The surface that this binder covered was a mixed one: a greasy leucine patch on two short helices, ringed by acidic side chains, with loops around it that carried lysines, prolines, an arginine and a pair of glutamates. The target was a DUF1826 domain-containing protein from Erythrobacteraceae, possibly one domain of a longer chain, and the binder was a nanobody. Every structure here was modelled, and whether a substitution helped, hurt or did nothing for binding was likewise computed, not measured at the bench. Residues were numbered straight along each chain, not by an antibody scheme.

The target sequence: MTSLAFRSFSISSEPEILDDVLKPDRNLAVWKRDNNSGFDAVLDNAPTDFRFTAPKSHLPDLLPSKMDAHGFVRSATRTAFEADIIGLATRYCTLLSLNELEVRLELVTTNSCRKWHSDYVRARLISTYVGQGTQWLDGSDAIRVKQGLDPIHVHSMKAGDVGIFKGKLATNTPAIHRSPPIGGSGETRLLLVLNPPEER

The starting nanobody: EVQLVESGGGLVQAGGSLRLSCAASGFTLSNTLTYWYRQAPGKEREWVAAITPAGRTVYADSVKGRFTISRDNSKNTVYLQMNSLKPEDTAVYYCNVLLFRGRVGVNEYWGQGTQVTVSS

Folding the sequences together gives this model.
């Protein structure tokens, strides 16, 4: 524990760190993945965004079908990319006790989520495969931003890192985060977002 | 009607053991996130342990290695095995269950609590 700040997040290179979102005094867990890169080629042939909701057991068939329909060229790189998404979905669903999930694969070239915010969900998994990763605030800076002040220390995920962010449905102190401001830079971000399904 | 009933509390000497139970009726624990919390006199309530349907567990640092949370789905009951008890563990222990429904929000249920007193 540092003497300077209250920590509301956990971070480690071990995948089990993601379990820390179960702790009531944590609103974010970050799994650092040093060697999860090399997916730039997935963007060849200018694919398009997609999202869908499905049982996790259907992902091995449905995800490749969605990739085909949205212009992602088949390759060994795409096979590895799909396997990583399925593995993350399995971890996410196990942790949140879900049989179904929403999968979003987003191509972002704007600052559309540049404001500090939290989400109306129980918890959301975010990983950036290409480009700059999601930024987040600790508890003291989240309070400052709510009061209209600038944050003192902005934390950033790297490409390949995985974050599970508690939302407003899980806590009164949800994880405050944003997309990095990249509008006009020519950069494209490829990010995965996993959510619980909508109430039926 | 939803109910959570804790039991198994009592008076025990330091170094001893107790097993607390939280029995649920009106819903199944196998689909929920279950916590144990405790509150000592004059102190804020603090979490102790959590278990998911998949059996994933986390513990507060103050009890890690001494307490074990578990669930028996056939009895719809969550347990807290407390070993190597210390006077500092003296508190009312509460079972807390969270039920999530996507974007509808969280339903939160609490039991009435069971007293644990650890004497030196």
């Amino acid at each position: 524990m540092t003497s300077l700040a209250f920590r509301s997040f956990s971070i480690s290179s071990e995948p089990e760190i993601l379990d820390d979102v179960l702790k009531p005094d944590r609103n974010l867990a970050v799994w650092k993945r040093d060697n999860n890169s090399g997916f730039d080629a997935v963007l060849d042939n200018a694919p398009t965004d997609f999202r869908f909701t499905a049982p996790k057991s259907h992902l091995p068939d449905l995800l490749p079908s969605k990739m085909d329909a949205h212009g992602f060229v088949r390759s060994a790189t795409r096979t590895a990319f799909e396997a990583d998404i399925i593995g993350l979905a399995t971890r996410y669903c196990t942790l949140l006790s879900l049989n179904e999930l929403e999968v979003r694969l987003e191509l972002v070239t704007t600052n559309s989520c540049r404001k500090w915010h939290s989400d109306y969900v129980r918890a959301r998994l975010i990983s950036t495969y290409v480009g700059q990763g999601t930024q987040w605030l600790d508890g003291s800076d989240a309070i400052r931003v709510k009061q209209g002040l600038d944050p003192i220390h902005v934390h950033s995920m790297k490409a390949g890192d995985v974050g599970i962010f508690k939302g407003k449905l899980a806590t009164n102190t949800p994880a405050i985060h944003r997309s990095p401001p990249i509008g006009g830079s020519g950069e494209t971000r490829l990010l995965l977002v996993l959510n619980p399904p909508e109430e039926r | 009607e939803v109910q959570l009933v804790e039991s198994g509390g009592g008076l025990v000497q330091a170094g001893g053991s107790l097993r607390l139970s939280c029995a649920a009726s009106g819903f199944t624990l196998s689909n929920t996130l279950t916590y144990w919390y405790r509150q000592a006199p004059g102190k804020e309530r603090e979490w102790v342990a959590a278990i998911t349907p998949a059996g994933r567990t986390v513990y507060a640092d103050s009890v890690k290695g001494r307490f074990t949370i578990s669930r028996d789905n056939s009895k719809n009951t969550v347990y807290l095995q407390m070993n190597s008890l210390k006077p500092e563990d003296t508190a009312v222990y509460y079972c807390n269950v969270l039920l999530f429904r996507g974007r509808v929000g969280v339903n939160e249920y609490w039991g009435q609590g069971t007293q644990v007193t650890v004497s030196s």

In the starting model, L33 and Y35 of CDR1 met the target's L22, with Y35 also on P24. In CDR2, T52 and V58 covered L22, and R56 paired with D19. The framework's W47 sat on K23 and P24. In CDR3, F100 lay against R122, and R103 formed a salt bridge with E198.

We began in CDR3 with F100->V and R101->L. F100 packed against the target's R122, while R101 had no steady contact. This variant showed much poorer predicted binding, and the start was kept. The model no longer gave a trustworthy placement for either residue. Valine is smaller than phenylalanine and has no ring to lay against the arginine, which may be part of the reason.

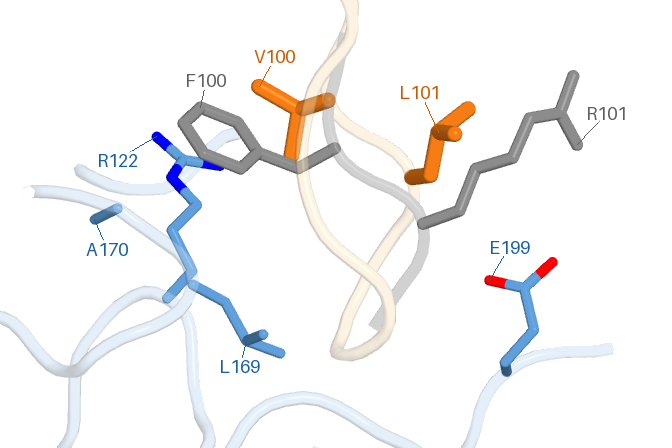
F100->V and R101->L near target residues R122, L169, A170 and E199, with the old side chains gray, the new ones orange and the target blue. The close-ups each come from a single predicted structure, whose polar contacts are dashed; the description keeps to bonds found in a majority of the models.

The next variant combined L33->Y, Y35->K and G105->I. L33 packed on L22; Y35 hydrogen-bonded to the backbone of L22 and rested on P24; G105 made no steady contact. Put simply, the trio was predicted to make this binder stick to the target far less tightly, so it was dropped. No reliable arrangement of the new side chains emerged. One plausible problem was K35, a positive charge placed close to the target's own K23.

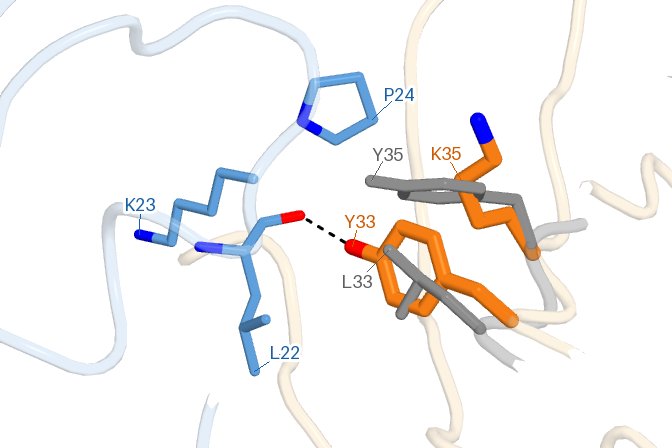
L33->Y and Y35->K near target residues L22, K23 and P24.

From the same start came Y35->E, R56->W and R101->I. Y35 had its L22 and P24 contacts, R56 had its salt bridge with D19, and R101 again touched nothing steadily. Following these substitutions, the complex with the target was predicted to be much less stable, and we set them aside. Again the modelled interface could not be trusted. A charged glutamate was probably a poor replacement for a tyrosine resting on a proline.

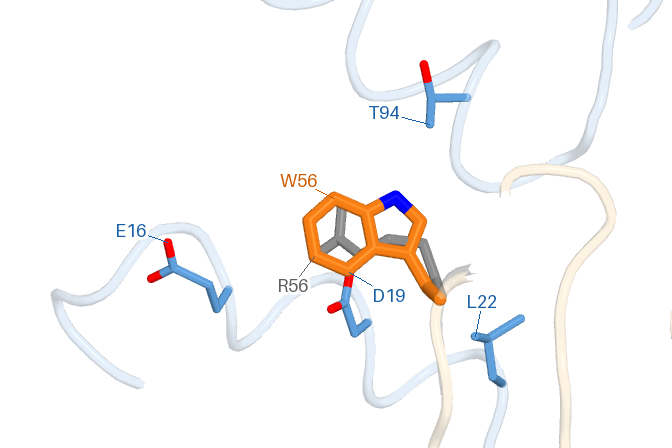
R56->W, laid onto the earlier design's pose, near target residues E16, D19, L22 and T94.

Then we looked at N31->D and T52->S. N31 had no steady contact with the target, and T52 packed on L22. Following this pair, binding to the target was predicted to be greatly enhanced, and both substitutions went forward. Yet D31 still touched nothing steadily, and S52 still packed on L22. The contacts did not explain so large a gain.

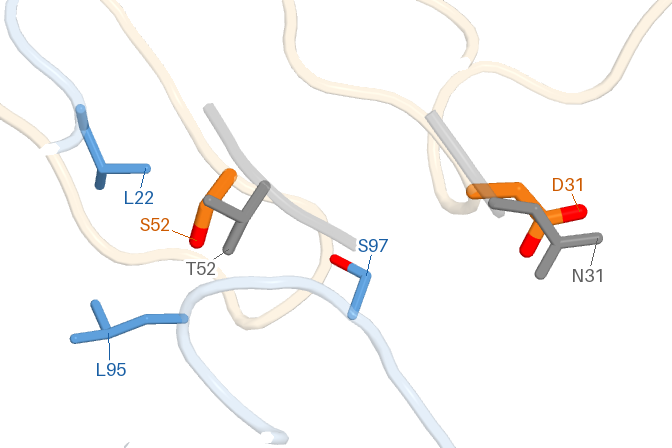
N31->D and T52->S near target residues L22, L95 and S97.

On that background we took P53->H and F100->E. P53 packed on the target's S97, and F100 on R122. This variant showed much poorer predicted binding, and the best design so far stayed in place. H53 kept its contact with S97, and E100 even gained a salt bridge with R122. On paper that looks like a fair trade, so the likely inference is that the charge pair did not make up for the lost aromatic ring.

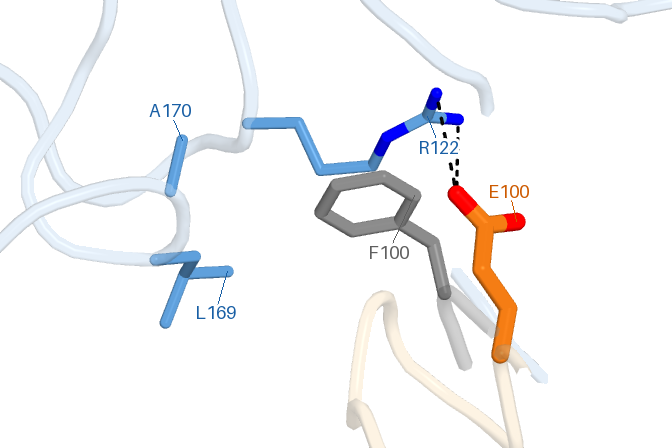
F100->E near target residues R122, L169 and A170.

The next pair was Y35->L and R103->K. Y35 held its hydrogen bond to the backbone of L22 and its packing on P24, and R103 packed on E198. Put simply, the pair was predicted to make this binder stick to the target far less tightly, and it was not kept. L35 still covered P24 but lost the hydrogen bond, K103 formed a salt bridge with E198, and L33 came away from L22. Which of these changes mattered, the contacts could not say.

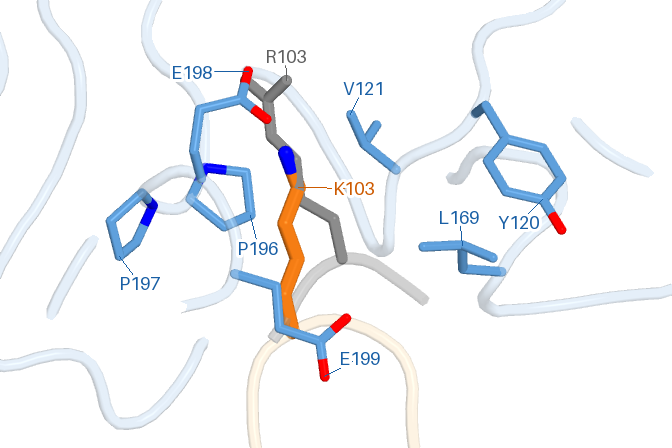
R103->K near target residues Y120, V121, L169, P196, P197, E198 and E199.

Further along CDR3 we paired V104->K with G105->K. V104 packed on the target's E199, and G105 only brushed L169. Following these substitutions, the complex with the target was predicted to be more stable, and they became part of the best design so far. K104 now only grazed L169, but K105 hydrogen-bonded to the backbone of K168 and T171 and to N172. The binder's Y37 also gained a hydrogen bond to T2. A long, polar lysine could probably reach partners that glycine, with no side chain, could not.

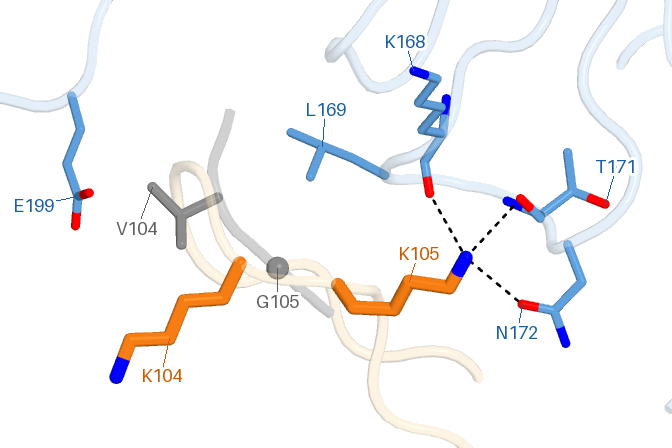
V104->K and G105->K near target residues K168, L169, T171, N172 and E199.

Three substitutions followed together: R56->I, L99->R and V106->P. R56 had its salt bridge with D19, L99 had no steady contact, and V106 shared a backbone-to-backbone hydrogen bond with L169 and packed on A170. Following this trio, binding to the target was predicted to be enhanced, and all three were carried forward. I56 gave up the salt bridge but packed on D19, L22 and L95. R99 still touched nothing steadily, and P106 only skimmed L169. The likeliest help was greasy isoleucine against the two leucines, though the trio was never separated.

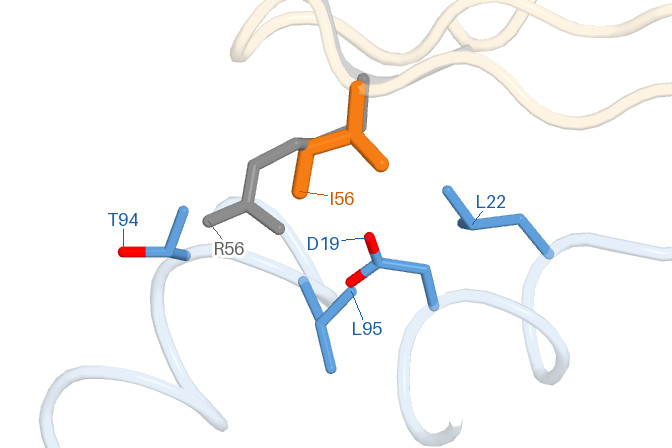
R56->I near target residues D19, L22, T94 and L95.

With that as the best design so far, we examined Y59->E and F100->N. Y59 lightly touched K23, and F100 packed on R122. This variant showed poorer predicted binding and was dropped. E59 touched K23 as lightly as before, while N100 only grazed R122. Asparagine is small and has no ring, so it probably covered the arginine less well.

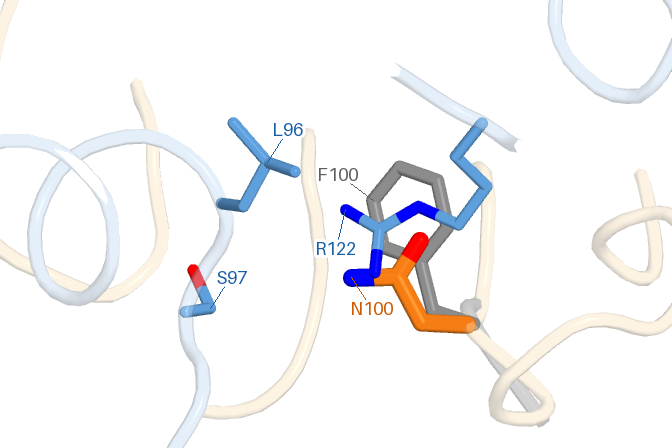
F100->N near target residues L96, S97 and R122.

P53->I and F100->V came next. P53 packed on S97, and F100 on R122. Put simply, the two were predicted to make this binder stick to the target less tightly, and neither was kept. I53 stayed on S97, but V100 had no steady contact at all. The shorter side chain probably fell short of R122.

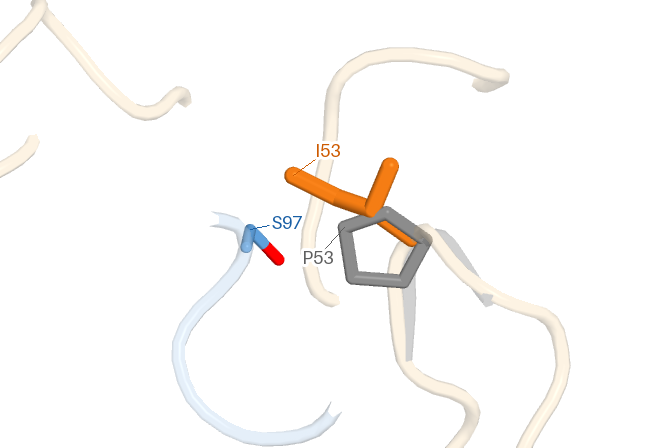
P53->I near target residue S97.

Next we combined L33->W, V58->T and K105->G. L33 packed on L22; V58 on D19, L22 and K23; and K105, whose hydrogen bonds had not survived the previous round of accepted substitutions, only brushed K168 and L169. Following these substitutions, the complex with the target was predicted to be much less stable, and the best design so far stood. W33 packed on L96, S97 and R122 instead of L22, T58 lost D19, and G105 still skimmed L169. The bulky tryptophan was probably too large to stay on L22.

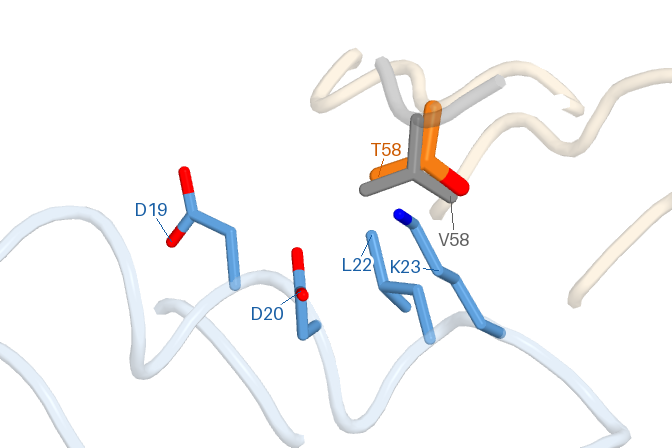
V58->T near target residues D19, D20, L22 and K23.

Another trio was L33->D, S52->M and R103->K. L33 and S52 both packed on L22, and R103 on E198 and E199. Following these substitutions, binding to the target was predicted to be reduced, and they were left out. The contacts alone looked rich: D33 and K103 formed salt bridges with R122 and E198, M52 stayed on L22, I56 reached T94 and F100 reached A170. Y35, however, lost its hydrogen bond. An aspartate in place of a leucine was probably a poor match for greasy L22.

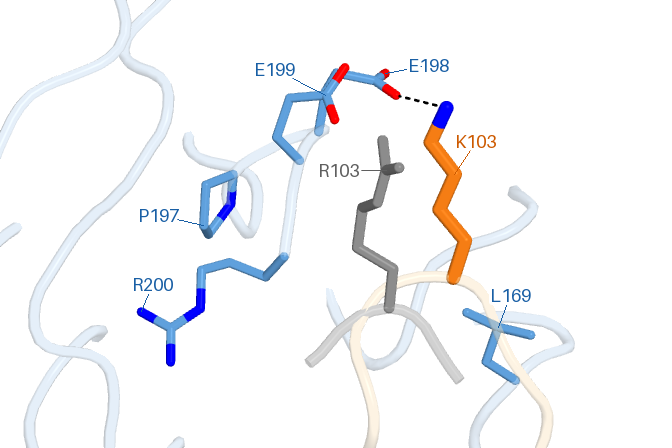
R103->K near target residues L169, P197, E198, E199 and R200.

A50->E and P106->I were tested together. A50 lightly touched L22, and P106 lightly touched L169. This variant showed much poorer predicted binding and was rejected. The model gave no dependable position for either new side chain. Glutamate is both larger than alanine and charged, a likely misfit beside a leucine.

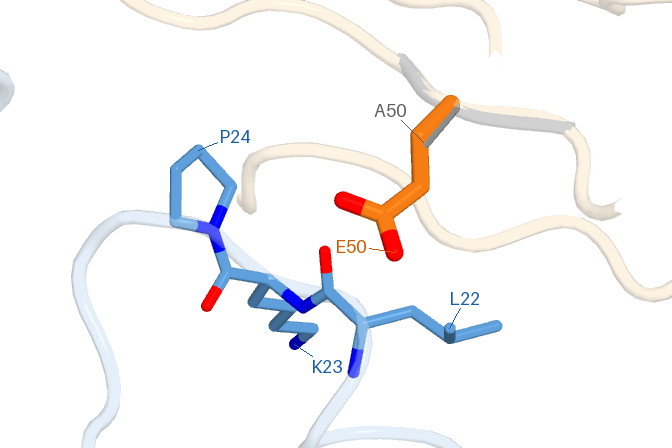
A50->E, laid onto the earlier design's pose, near target residues L22, K23 and P24.

CDR2 then took S52->P, I56->D and V58->D. S52 packed on L22, I56 on D19, L22 and L95, and V58 on D19, L22 and K23. Put simply, the three were predicted to make this binder stick to the target far less tightly, and the best design so far was unchanged. The modelled interface was no longer reliable. Two new acids close to the target's D19 would be expected to repel it.

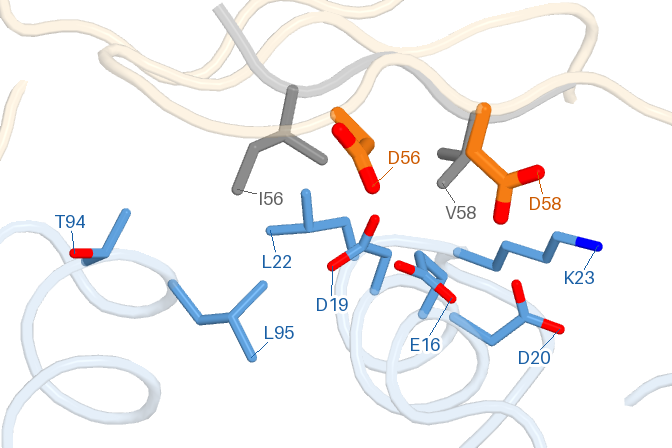
I56->D and V58->D, laid onto the earlier design's pose, near target residues E16, D19, D20, L22, K23, T94 and L95.

L33->I and K105->G made another pair. L33 packed on L22, and K105 brushed K168 and L169. Following these substitutions, the complex with the target was predicted to be about equally stable, and we did not adopt them. I33 lightly touched L22 and R122, and G105 skimmed L169. Isoleucine is as greasy as leucine and much the same size, and K105 had little contact to lose.

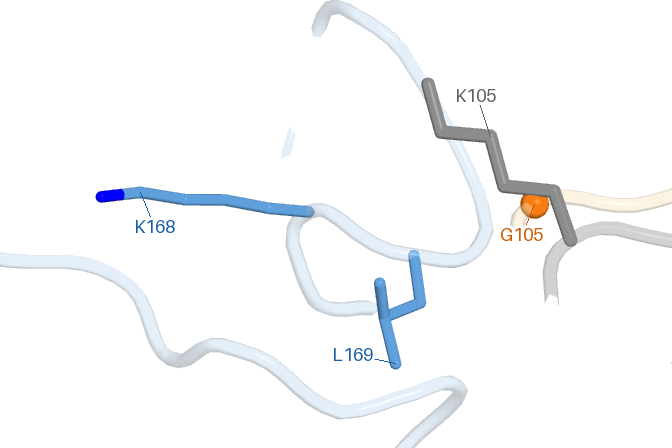
K105->G near target residues K168 and L169.

We also paired Y35->V with Y59->R. Y35 had its hydrogen bond to the backbone of L22 and its packing on P24, and Y59 lightly touched K23. Following this pair, binding to the target was predicted to be essentially unaltered, and the existing design was retained. V35 kept P24 but lost the hydrogen bond, L33 lost L22, Y37 gained P24, and R59 still just touched K23. Greasy contact with P24 may have been enough at position 35.

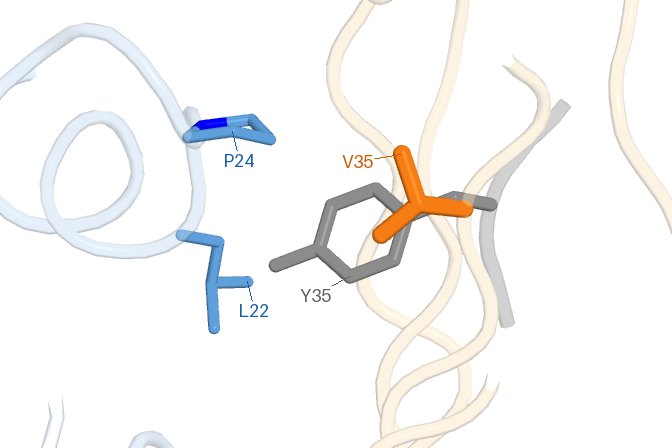
Y35->V near target residues L22 and P24.

The overall best was therefore the design carrying N31->D, T52->S, R56->I, L99->R, V104->K, G105->K and V106->P, predicted to bind far better than the start: EVQLVESGGGLVQAGGSLRLSCAASGFTLSDTLTYWYRQAPGKEREWVAAISPAGITVYADSVKGRFTISRDNSKNTVYLQMNSLKPEDTAVYYCNVLRFRGRKKPNEYWGQGTQVTVSS

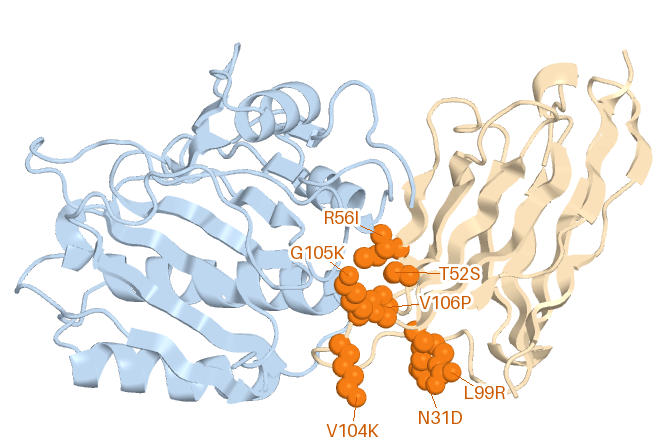
The whole final complex, with the target pale blue, the binder pale orange and the side chains that differ from the start shown as orange spheres.

So what did this target want from a binder? The predictions favored a greasy centre over L22: leucine or isoleucine at 33, isoleucine at 56 and valine at 58. Tryptophan or aspartate at 33, and aspartates at 56 and 58, all appeared in variants that lost ground. Small serine suited position 52. At 35, tyrosine or valine served, while lysine and glutamate came with large losses; leucine did too, but alongside R103->K, so it remained unresolved.

At the edge, the predictions favored phenylalanine at 100 against R122. Valine, glutamate and asparagine each came with a loss, though always with a partner substitution. Arginine at 103 suited the glutamates E198 and E199, and both variants with lysine there fell behind, again in company. Lysine at 105 arrived with a gain, but glycine was tolerated once its hydrogen bonds had gone. Above all, the predictions warned against counting contacts: new salt bridges at 33, 100 and 103 did not rescue the variants that made them.